Mutational analysis of a minibinder against L-2-amino-thiazoline-4-carboxylic acid hydrolase

The target was L-2-amino-thiazoline-4-carboxylic acid hydrolase from Bacteroidota, or possibly one domain of it. Its binding site was a largely helical surface of aliphatic and aromatic side chains, interspersed with basic residues.

Target sequence: MDNYRKYFIKYVKKNYPNDFDNILAETDRHYNIISVDTAFAKTSKNPIDRRLDFSSYFLALIKALDEKAETFENIRKICLQITTEYVQPKSKIQEFFKRLLPRITNTWFGQILIKAFHKRVSVNTNADGFIANIITDKKETFGLGYGVDIIECGICKLFKKHNYSKYASILCEVDEITSKLAGLQLFRTGTIANGAKMCDFRFKLQEQ

Starting binder sequence: SPEEAAERKDARLLRRYLDNSPPSFDDLIFELMLDSPDDDGALRDATRAYLRFQARNLKANGLDGVPDD

Computed backbone of the complex, before any changes:
């Protein structure tokens, strides 16, 4: 359990002040079971797979709340509260780094690094992992030179394996938040979680 | 060499400030740079240019000596 758990504690306490110890204990119990399925992600050469540990803890919380007959909308609400705070920069330096993608995509070194990144993400290192293509065509990417097609979504696979597919789209909502933190506006026509063949991430620079 | 030593110092500075967040594109690129073979000249040159760019931007924004709390 890495640096994210304190945000779960904060919002479980806030939303369930009389029951938070039990909810957190059940979340940790589910996580110990679920995290076996994502252990490969720590050594995966596909760096997108690193998202799977965080996703496993979200699934564990969702299972704990669903077992207490909590509604989908209330589960979604607490999940978005947690992830919205978790992804915020904690310093000016972190804020600076989150905005760097648009500053390198049009550089000669940035395009070389983006192509190397594509080689890593286009390979399925584990059947439960991600496969993605990085799109560098400037016409297709609104001039940015960077887009992402998720071909296989490790989060969707994880949620499906545990029979919680209807909750997977909650984590897709975070992508707009993280895009805005990078100084980008996200355009996406579909997600795998909602039945599309792929997740088609396209970005424009945010107007200031 | 002094240039290589400066590059290693810049890389360590950037690594120190990338902690305590969900992985970003920069984290993924930084891990790729650490794993890249030295015999890929174009990738090595691009990695060096990226580190110089990042170090210059940190210095230009007054962030090159500030620890992350």
């Amino acid at each position: 359990m890495d640096n994210y758990r304190k945000y779960f504690i904060k919002y479980v306490k806030k939303n369930y002040p009389n029951d938070f110890d039990n909810i957190l204990a059940e979340t940790d119990r589910h996580y110990n079971i679920i995290s076996v399925d994502t252990a490969f992600a720590k050594t995966s050469k596909n760096p997108i797979d690193r998202r799977l540990d965080f996703s496993s803890y979200f699934l564990a919380l969702i299972k704990a709340l669903d077992e207490k007959a909590e509604t989908f909308e209330n589960i979604r609400k607490i999940c978005l509260q947690i992830t919205t705070e978790y992804v915020q920069p904690k310093s000016k330096i972190q804020e600076f780094f989150k905005r760097l993608l648009p500053r390198i995509t049009n550089t000669w070194f940035g395009q070389i690094l983006i192509k190397a990144f594509h080689k890593r993400v286009s390979v399925n290192t584990n059947a439960d992992g991600f496969i993605a293509n990085i799109i560098t065509d400037k016409k297709e990417t609104f001039g940015l030179g960077y887009g992402v097609d998720i071909i296989e979504c490790g989060i969707c696979k994880l949620f499906k394996k545990h029979n919680y597919s209807k909750y997977a789209s909650i984590l897709c909502e975070v992508d707009e938040i993280t895009s805005k933190l990078a100084g980008l506006q996200l355009f996406r026509t579909g997600t795998i979680a909602n039945g599309a063949k792929m997740c088609d991430f396209r970005f424009k620079l945010q107007e200031q | 060499s002094p240039e290589e030593a400066a590059e290693r110092k810049d890389a360590r500075l950037l690594r120190r400030y990338l902690d305590n967040s969900p992985p970003s594109f920069d984290d993924l690129i930084f891990e790729l740079m650490l794993d890249s073979p030295d015999d890929d000249g174009a990738l090595r040159d691009a990695t060096r240019a990226y580190l110089r760019f990042q170090a210059r931007n940190l210095k230009a924004n007054g962030l090159d000596g500030v620890p992350d709390d």

The binder had 69 residues and three helices. Helix 1 lay against target Ile93 and Phe97, helix 2 against Leu113, Phe117, Arg50 and Arg120, and helix 3 along Phe96, Trp108 and Phe109. Each trial mutated the best design so far, termed the parent. All structures and outcomes were computed rather than measured, and remain plausible but untested predictions.

Trial 1. A49I replaced a helix 3 alanine that rested against target Trp108 and Phe109. Predicted affinity was flagged as sharply down, and the parent was kept. The variant could not be placed reliably on the target, which suggested that the two aromatic rings left no room for a branched side chain.

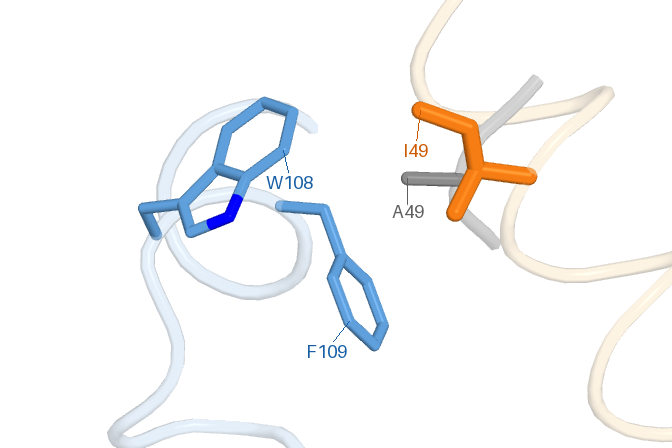
A49I is shown with target Trp108 and Phe109, with the old side chain in gray, the new one in orange and target residues in blue. Here and below, any dashes link polar atoms that lie close in one sampled model; the text goes by what most predictions agree on, which may be fewer bonds.

Trial 2. D26T replaced a helix 2 aspartate that only grazed target Phe97 and Leu100. It was flagged as a gain in predicted affinity, and the variant became the parent. Thr26 packed against target Leu101, Ala182 and Phe203, while binder Tyr17 moved from target Ile93 to Gln94 and Lys98. These nonpolar neighbours of Thr26 probably suited a neutral, methyl-bearing side chain better than a carboxylate, which is costly to remove from water.

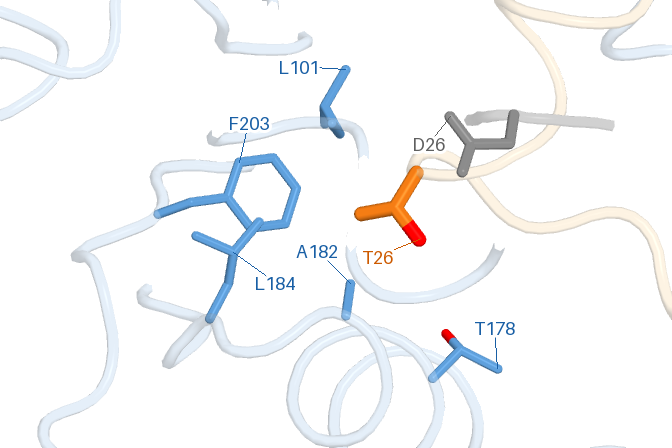
D26T is shown with target Leu101, Ala182 and Phe203, with the old binder superimposed on the new pose.

Trial 3. L32K, L43Y, A46L and N61Y were combined. In helix 2, Leu32 had contacted target Leu113, Ala116, Phe117 and Arg120. In helix 3, Leu43 had brushed the target near Ala116, Ala46 had met Phe109 and Ile112, and Asn61 had met Phe96. Applied to this binder, the set was predicted to be detrimental to binding and was dropped. The pose shifted, placing Lys32 beside target Arg120, Tyr43 and Leu46 on target Trp108, and Tyr61 on target Ile93. Added bulk or charge repulsion may have contributed, but no single cause was isolated.

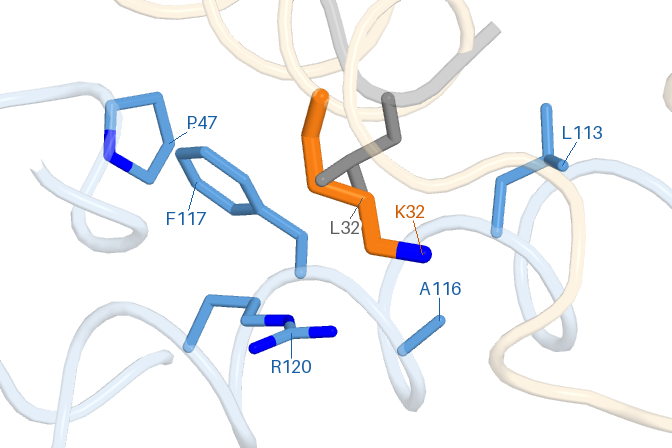
L32K is shown with target Pro47, Leu113, Ala116, Phe117 and Arg120.

Trial 4. L32N alone put an amide in place of the leucine on target Leu113, Ala116, Phe117 and Arg120. The variant was annotated as strongly lowering predicted affinity and was set aside. Asn32 touched only target Pro47 and Phe117. In this parent, the lost nonpolar packing apparently went uncompensated.

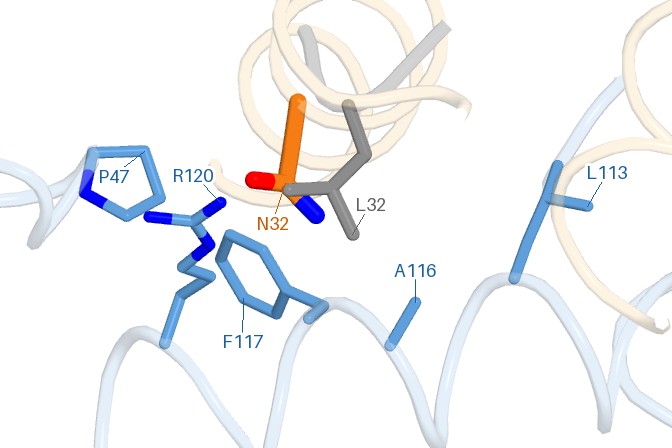
L32N is shown with target Pro47, Leu113, Ala116, Phe117 and Arg120.

Trial 5. N20S, P23L, L32D and Q54M were made together. Asn20 in helix 1 had skimmed target Asn3 and Gln94, and Pro23 in the following loop had met target Arg50, Arg51 and Phe54. Leu32 had covered the patch around target Phe117, and Gln54 in helix 3 had met target Phe96, Phe97 and Leu100. Modelled in complex, the variant seemed a weaker binder and was not retained. In a shifted pose, Ser20 had no stable partner, Leu23 reached target Tyr86 and Val87, Asp32 formed a salt bridge with target Arg120, and Met54 lost target Phe96. Removing proline may have loosened the loop, although the effects could not be separated.

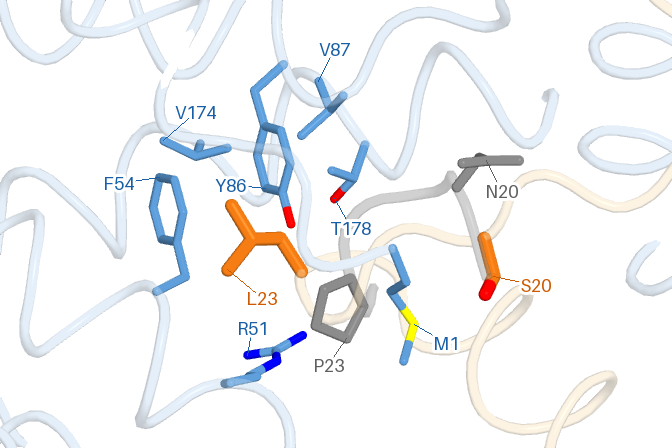
P23L and N20S are shown with target Arg51, Phe54, Tyr86 and Val87.

Trial 6. S21D changed a loop serine in marginal contact with target Asn3 and Lys98. Predicted affinity went down, and the parent stood. Asp21 formed a salt bridge with target Lys98, but binder Tyr17 lost its packing on that lysine, and binder Phe25 lost a backbone hydrogen bond to target Tyr146. The new charge pair seemingly cost more in neighbouring contacts than it returned.

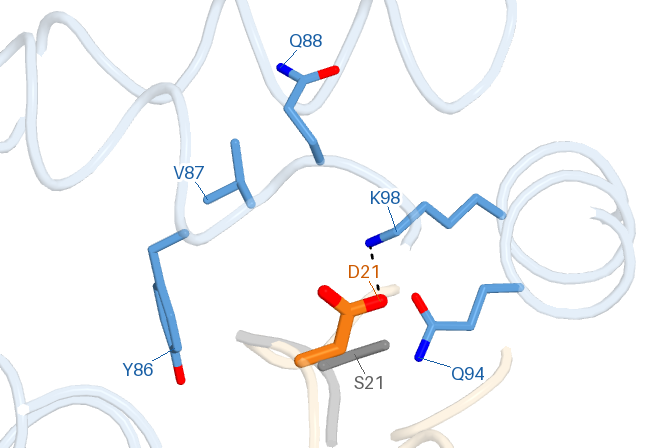
S21D is shown with target Tyr86, Val87, Gln94 and Lys98.

Trial 7. I29L altered a helix 2 isoleucine seated on target Leu113, Ile114 and Phe117. It was flagged as a large loss of predicted affinity and was discarded. Leu29 kept those partners and added target Leu101, while binder Pro23 lost a backbone hydrogen bond to target Arg51 and binder Leu28 lost its packing there. The local contacts did not explain the size of the effect, though the different branching may have disturbed how the helix sat.

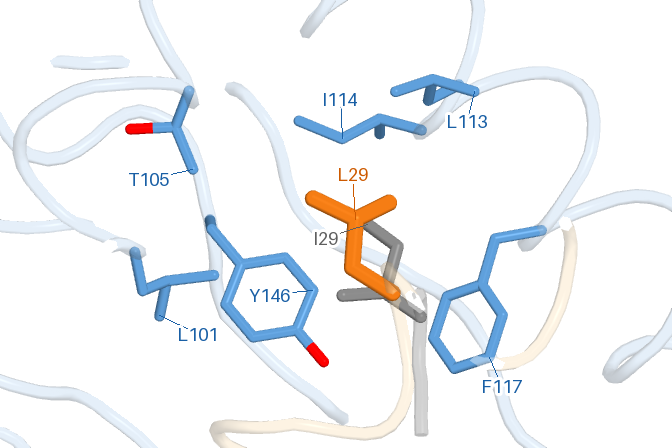
I29L is shown with target Leu101, Leu113, Ile114 and Phe117.

Trial 8. L13Q, M33S, F53L and Q54G spanned all three helices. Leu13 had touched target Phe97, and Met33 target Leu113. Phe53 had lain on target Arg103, Ile104 and Phe109, and Gln54 on target Phe96, Phe97 and Leu100. Together, the mutations were predicted to be detrimental to binding, and none was kept. Gln13, Ser33 and Gly54 made little or no contact, and Leu53 retained only target Phe109. The combined loss of packing was the likely cause, perhaps compounded by glycine destabilising helix 3.

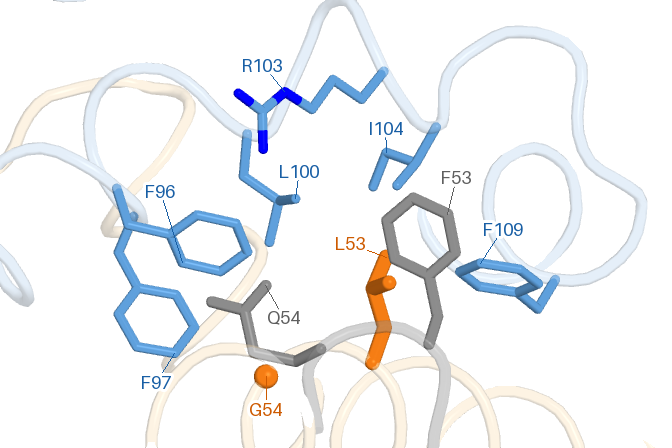
F53L and Q54G are shown with target Phe96, Phe97, Ile104 and Phe109.

Trial 9. Y50A removed a helix 3 ring that lay against target Leu100 and Phe109. The variant was annotated as enhancing predicted affinity and became the parent. Ala50 still touched target Phe109, binder Leu43 settled on target Ala116, and binder Ser21 gained a hydrogen bond to target Lys98, which lost its salt bridge with binder Asp27. The tyrosine may have been too bulky for the surrounding surfaces to fit closely.

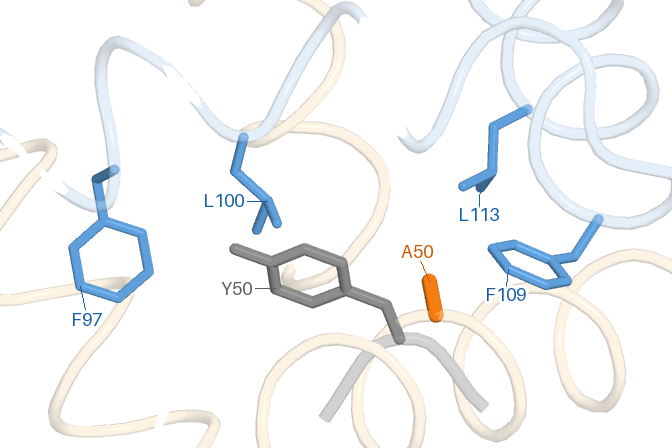
Y50A is shown with target Phe97, Leu100, Phe109 and Leu113.

Trial 10. A46L enlarged the helix 3 alanine facing target Phe109 and Ile112. Modelled with the target, the variant seemed a much weaker binder and was rejected. No dependable pose emerged. Leucine probably crowded a close approach between helices, consistent with the shifted pose when it accompanied other mutations in trial 3.

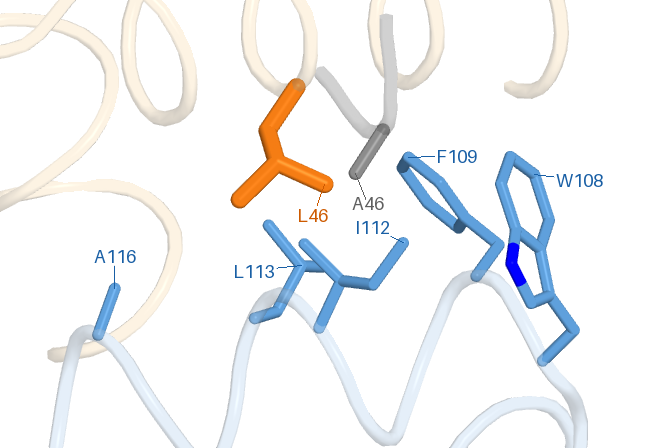
A46L is shown with target Trp108, Phe109, Ile112 and Leu113.

Trial 11. L32N was tried again, now alongside Ala50, with Leu32 still contacting target Leu113, Ala116, Phe117 and Arg120. Predicted affinity went up, and the mutation was carried forward. Asn32 packed only on target Phe117, but binder Leu14 and Tyr17 reached target Leu101, and binder Thr26 reached target Pro102. Since only Y50A distinguished this parent from that of trial 4, removing the tyrosine may have allowed a fit in which gains elsewhere outweighed the leucine's packing.

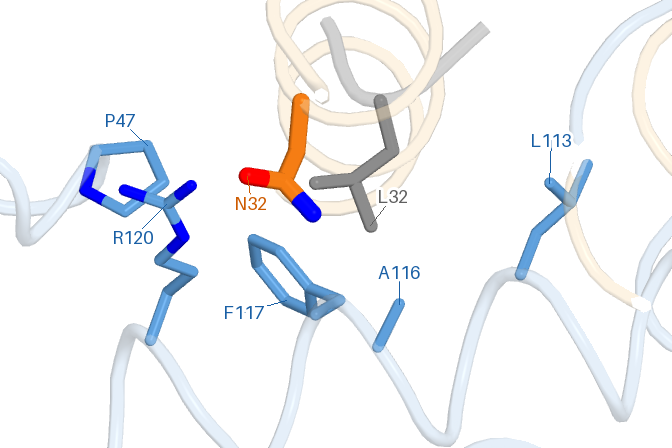
L32N is shown with target Leu113, Ala116, Phe117 and Arg120.

Trial 12. Q54I replaced the helix 3 glutamine lying on target Phe97 and Leu100. It was flagged as making little difference to predicted affinity, and the parent was kept. Ile54 held both contacts and added target Ile104. The nonpolar side chain matched its surroundings, but the extra packing was apparently insufficient alone.

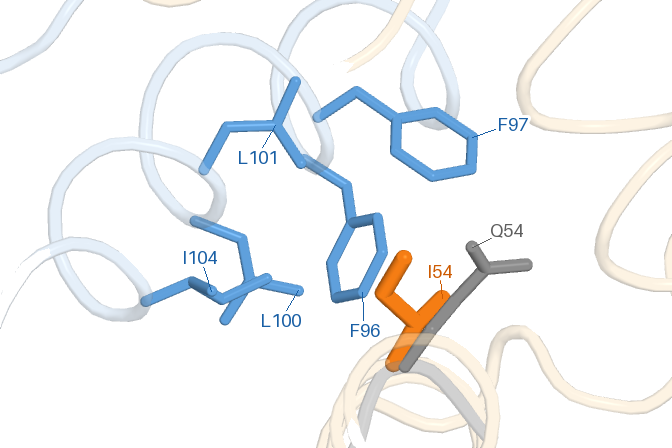
Q54I is shown with target Phe97, Leu100 and Ile104.

Trial 13. L28F replaced a helix 2 leucine nestled against target Pro47, Ile48 and Phe117. In this binder, it was predicted to be highly detrimental to binding and was dropped. Phe28 lay instead on target Ala116, Phe117 and Arg120, the pose shifted, and helix 1 lost contacts with target Leu101 and Gln94. The ring probably did not fit the space that leucine had occupied.

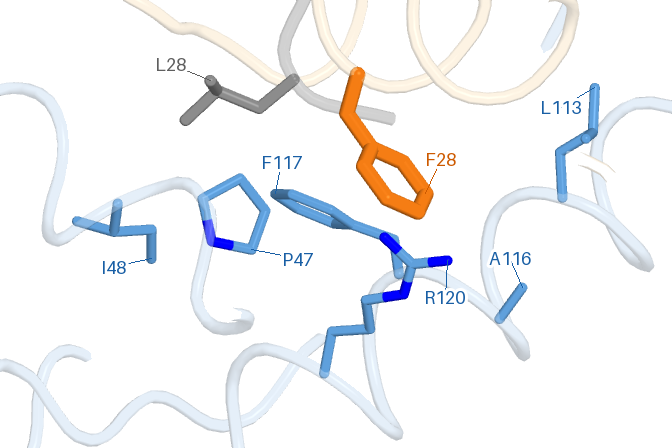
L28F is shown with target Pro47, Ile48, Ala116, Phe117 and Arg120.

Trial 14. D10A, S36N, Q54I and N57E were combined. Asp10 in helix 1 and Ser36 in the loop after helix 2 had lacked persistent contacts. In helix 3, Gln54 had touched target Phe97 and Leu100, and Asn57 target Phe96 and Leu100. The variant was annotated as enhancing computed affinity and became the parent. Asn36 packed against and hydrogen-bonded to target Arg120, Ala10 grazed target Phe97, Ile54 added target Ile104, and Glu57 kept the existing partners. Because Q54I alone had been neutral, the gain probably required at least one of the other mutations.

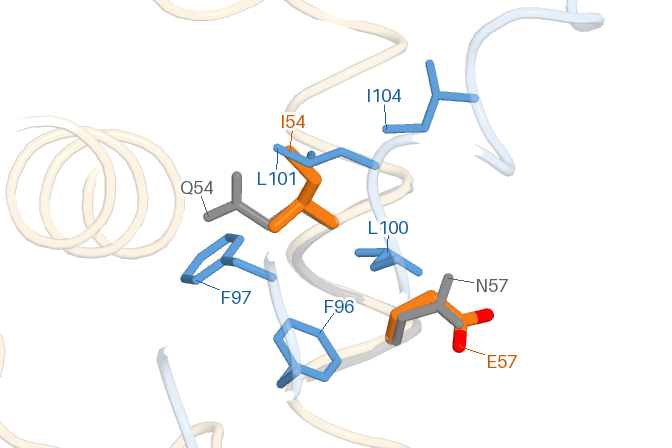
Q54I and N57E are shown with target Phe96, Phe97, Leu100 and Ile104.

Trial 15. S24T, L28I, L43V and I54V were made together. Loop residue Ser24 had brushed target Arg51, and Leu28 had met target Pro47, Ile48 and Phe117. Leu43 had met target Ala116, and Ile54 target Phe97, Leu100 and Ile104. Modelled in complex, the variant seemed no different as a binder, so the parent remained. Thr24 stayed peripheral, Ile28 exchanged target Ile48 for Arg51, Val43 made only faint contact, and Val54 lost target Ile104. Gains elsewhere, including binder Phe25 on target Phe203, may have offset these small losses.

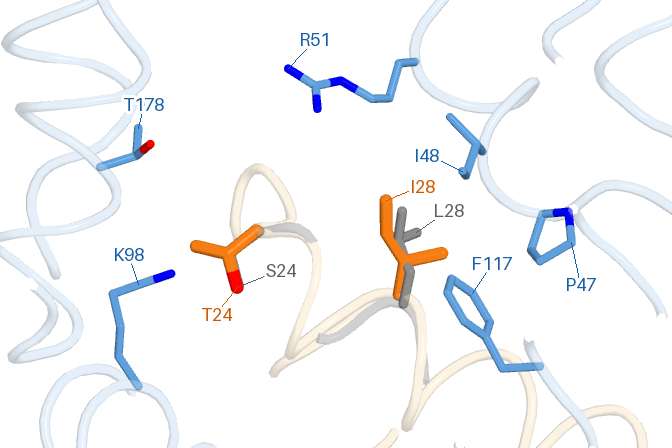
L28I and S24T are shown with target Pro47, Ile48, Arg51, Phe117 and Thr178.

Trial 16. F53Y added a hydroxyl to the helix 3 ring on target Leu100, Ile104 and Phe109. Predicted affinity was essentially flat, and the mutation was not adopted. Tyr53 kept the same partners, suggesting that the ring supplied the packing and the hydroxyl was merely tolerated.

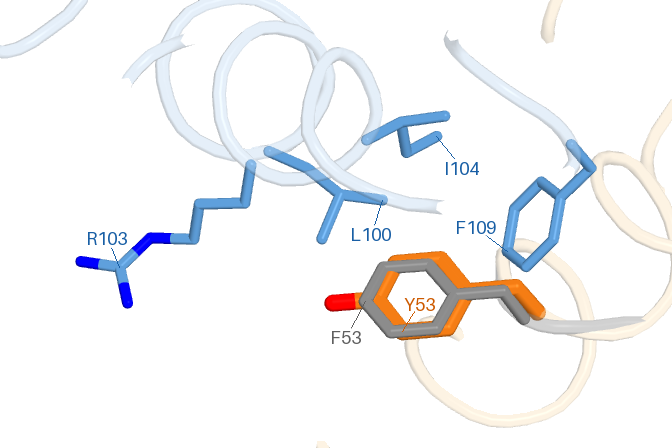
F53Y is shown with target Leu100, Arg103, Ile104 and Phe109.

Trial 17. N36D placed a charge on the loop residue that was hydrogen-bonded to target Arg120. It was flagged as leaving predicted affinity about unchanged, and the parent was retained. Asp36 formed a salt bridge with that arginine, but binder Asn32 lost its hydrogen bond to it, so one polar interaction probably replaced others without net benefit.

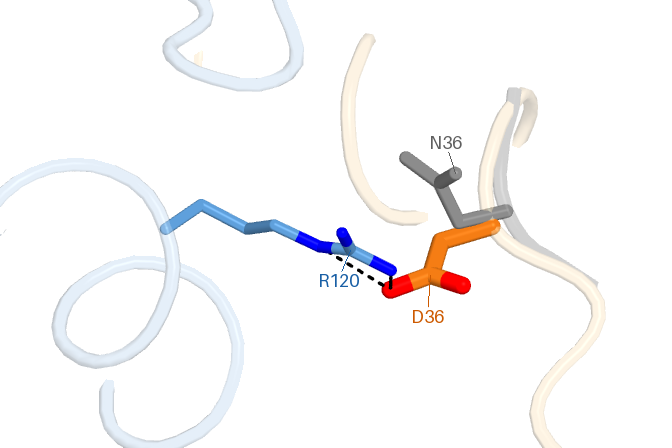
N36D is shown with target Arg120.

The best design overall was that of trial 14, carrying D10A, D26T, L32N, S36N, Y50A, Q54I and N57E. It was predicted to bind far better than the starting design, and its interface was modelled with confidence.

Final binder sequence: SPEEAAERKAARLLRRYLDNSPPSFTDLIFENMLDNPDDDGALRDATRAALRFIARELKANGLDGVPDD

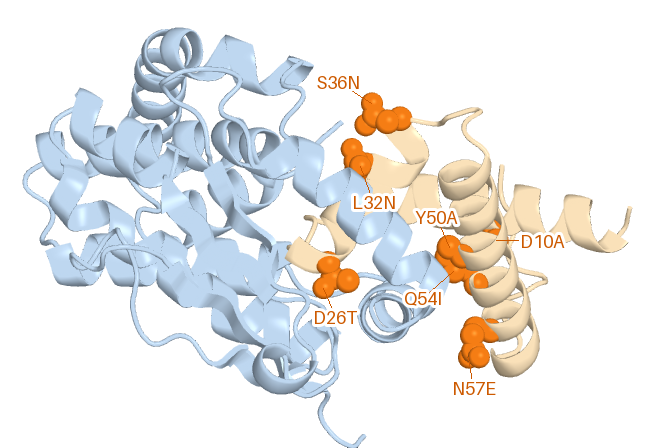
The final complex is shown with the target in pale blue, the binder in pale orange and side chains differing from the start as orange spheres.

Overall, the predictions favoured a closely fitted nonpolar interface. In helix 2, Phe25 lay against target Ile48, Val148, Ile150 and Phe201, while an aliphatic residue at 28 and isoleucine at 29 met target Phe117. Threonine was preferred to aspartate at binder position 26. Along helix 3, the predictions favoured alanine at 46, 49 and 50 opposite target Phe109, and accepted phenylalanine or tyrosine at 53 and glutamine or isoleucine at 54. In helix 1, Leu13, Leu14 and Tyr17 covered target Phe97.

Polar residues served the basic parts of the site: binder Glu31 and Asp35 paired with target Arg50, Ser21 with target Lys98, and Asn32 and Asn36 with target Arg120, although Asn32 was favoured only once Ala50 was present. Added salt bridges brought no predicted advantage. The changes to avoid, according to the predictions, were extra bulk at binder positions 46 and 49, phenylalanine at 28, leucine at 29, aspartate at 21, and the simultaneous trimming of several packing side chains.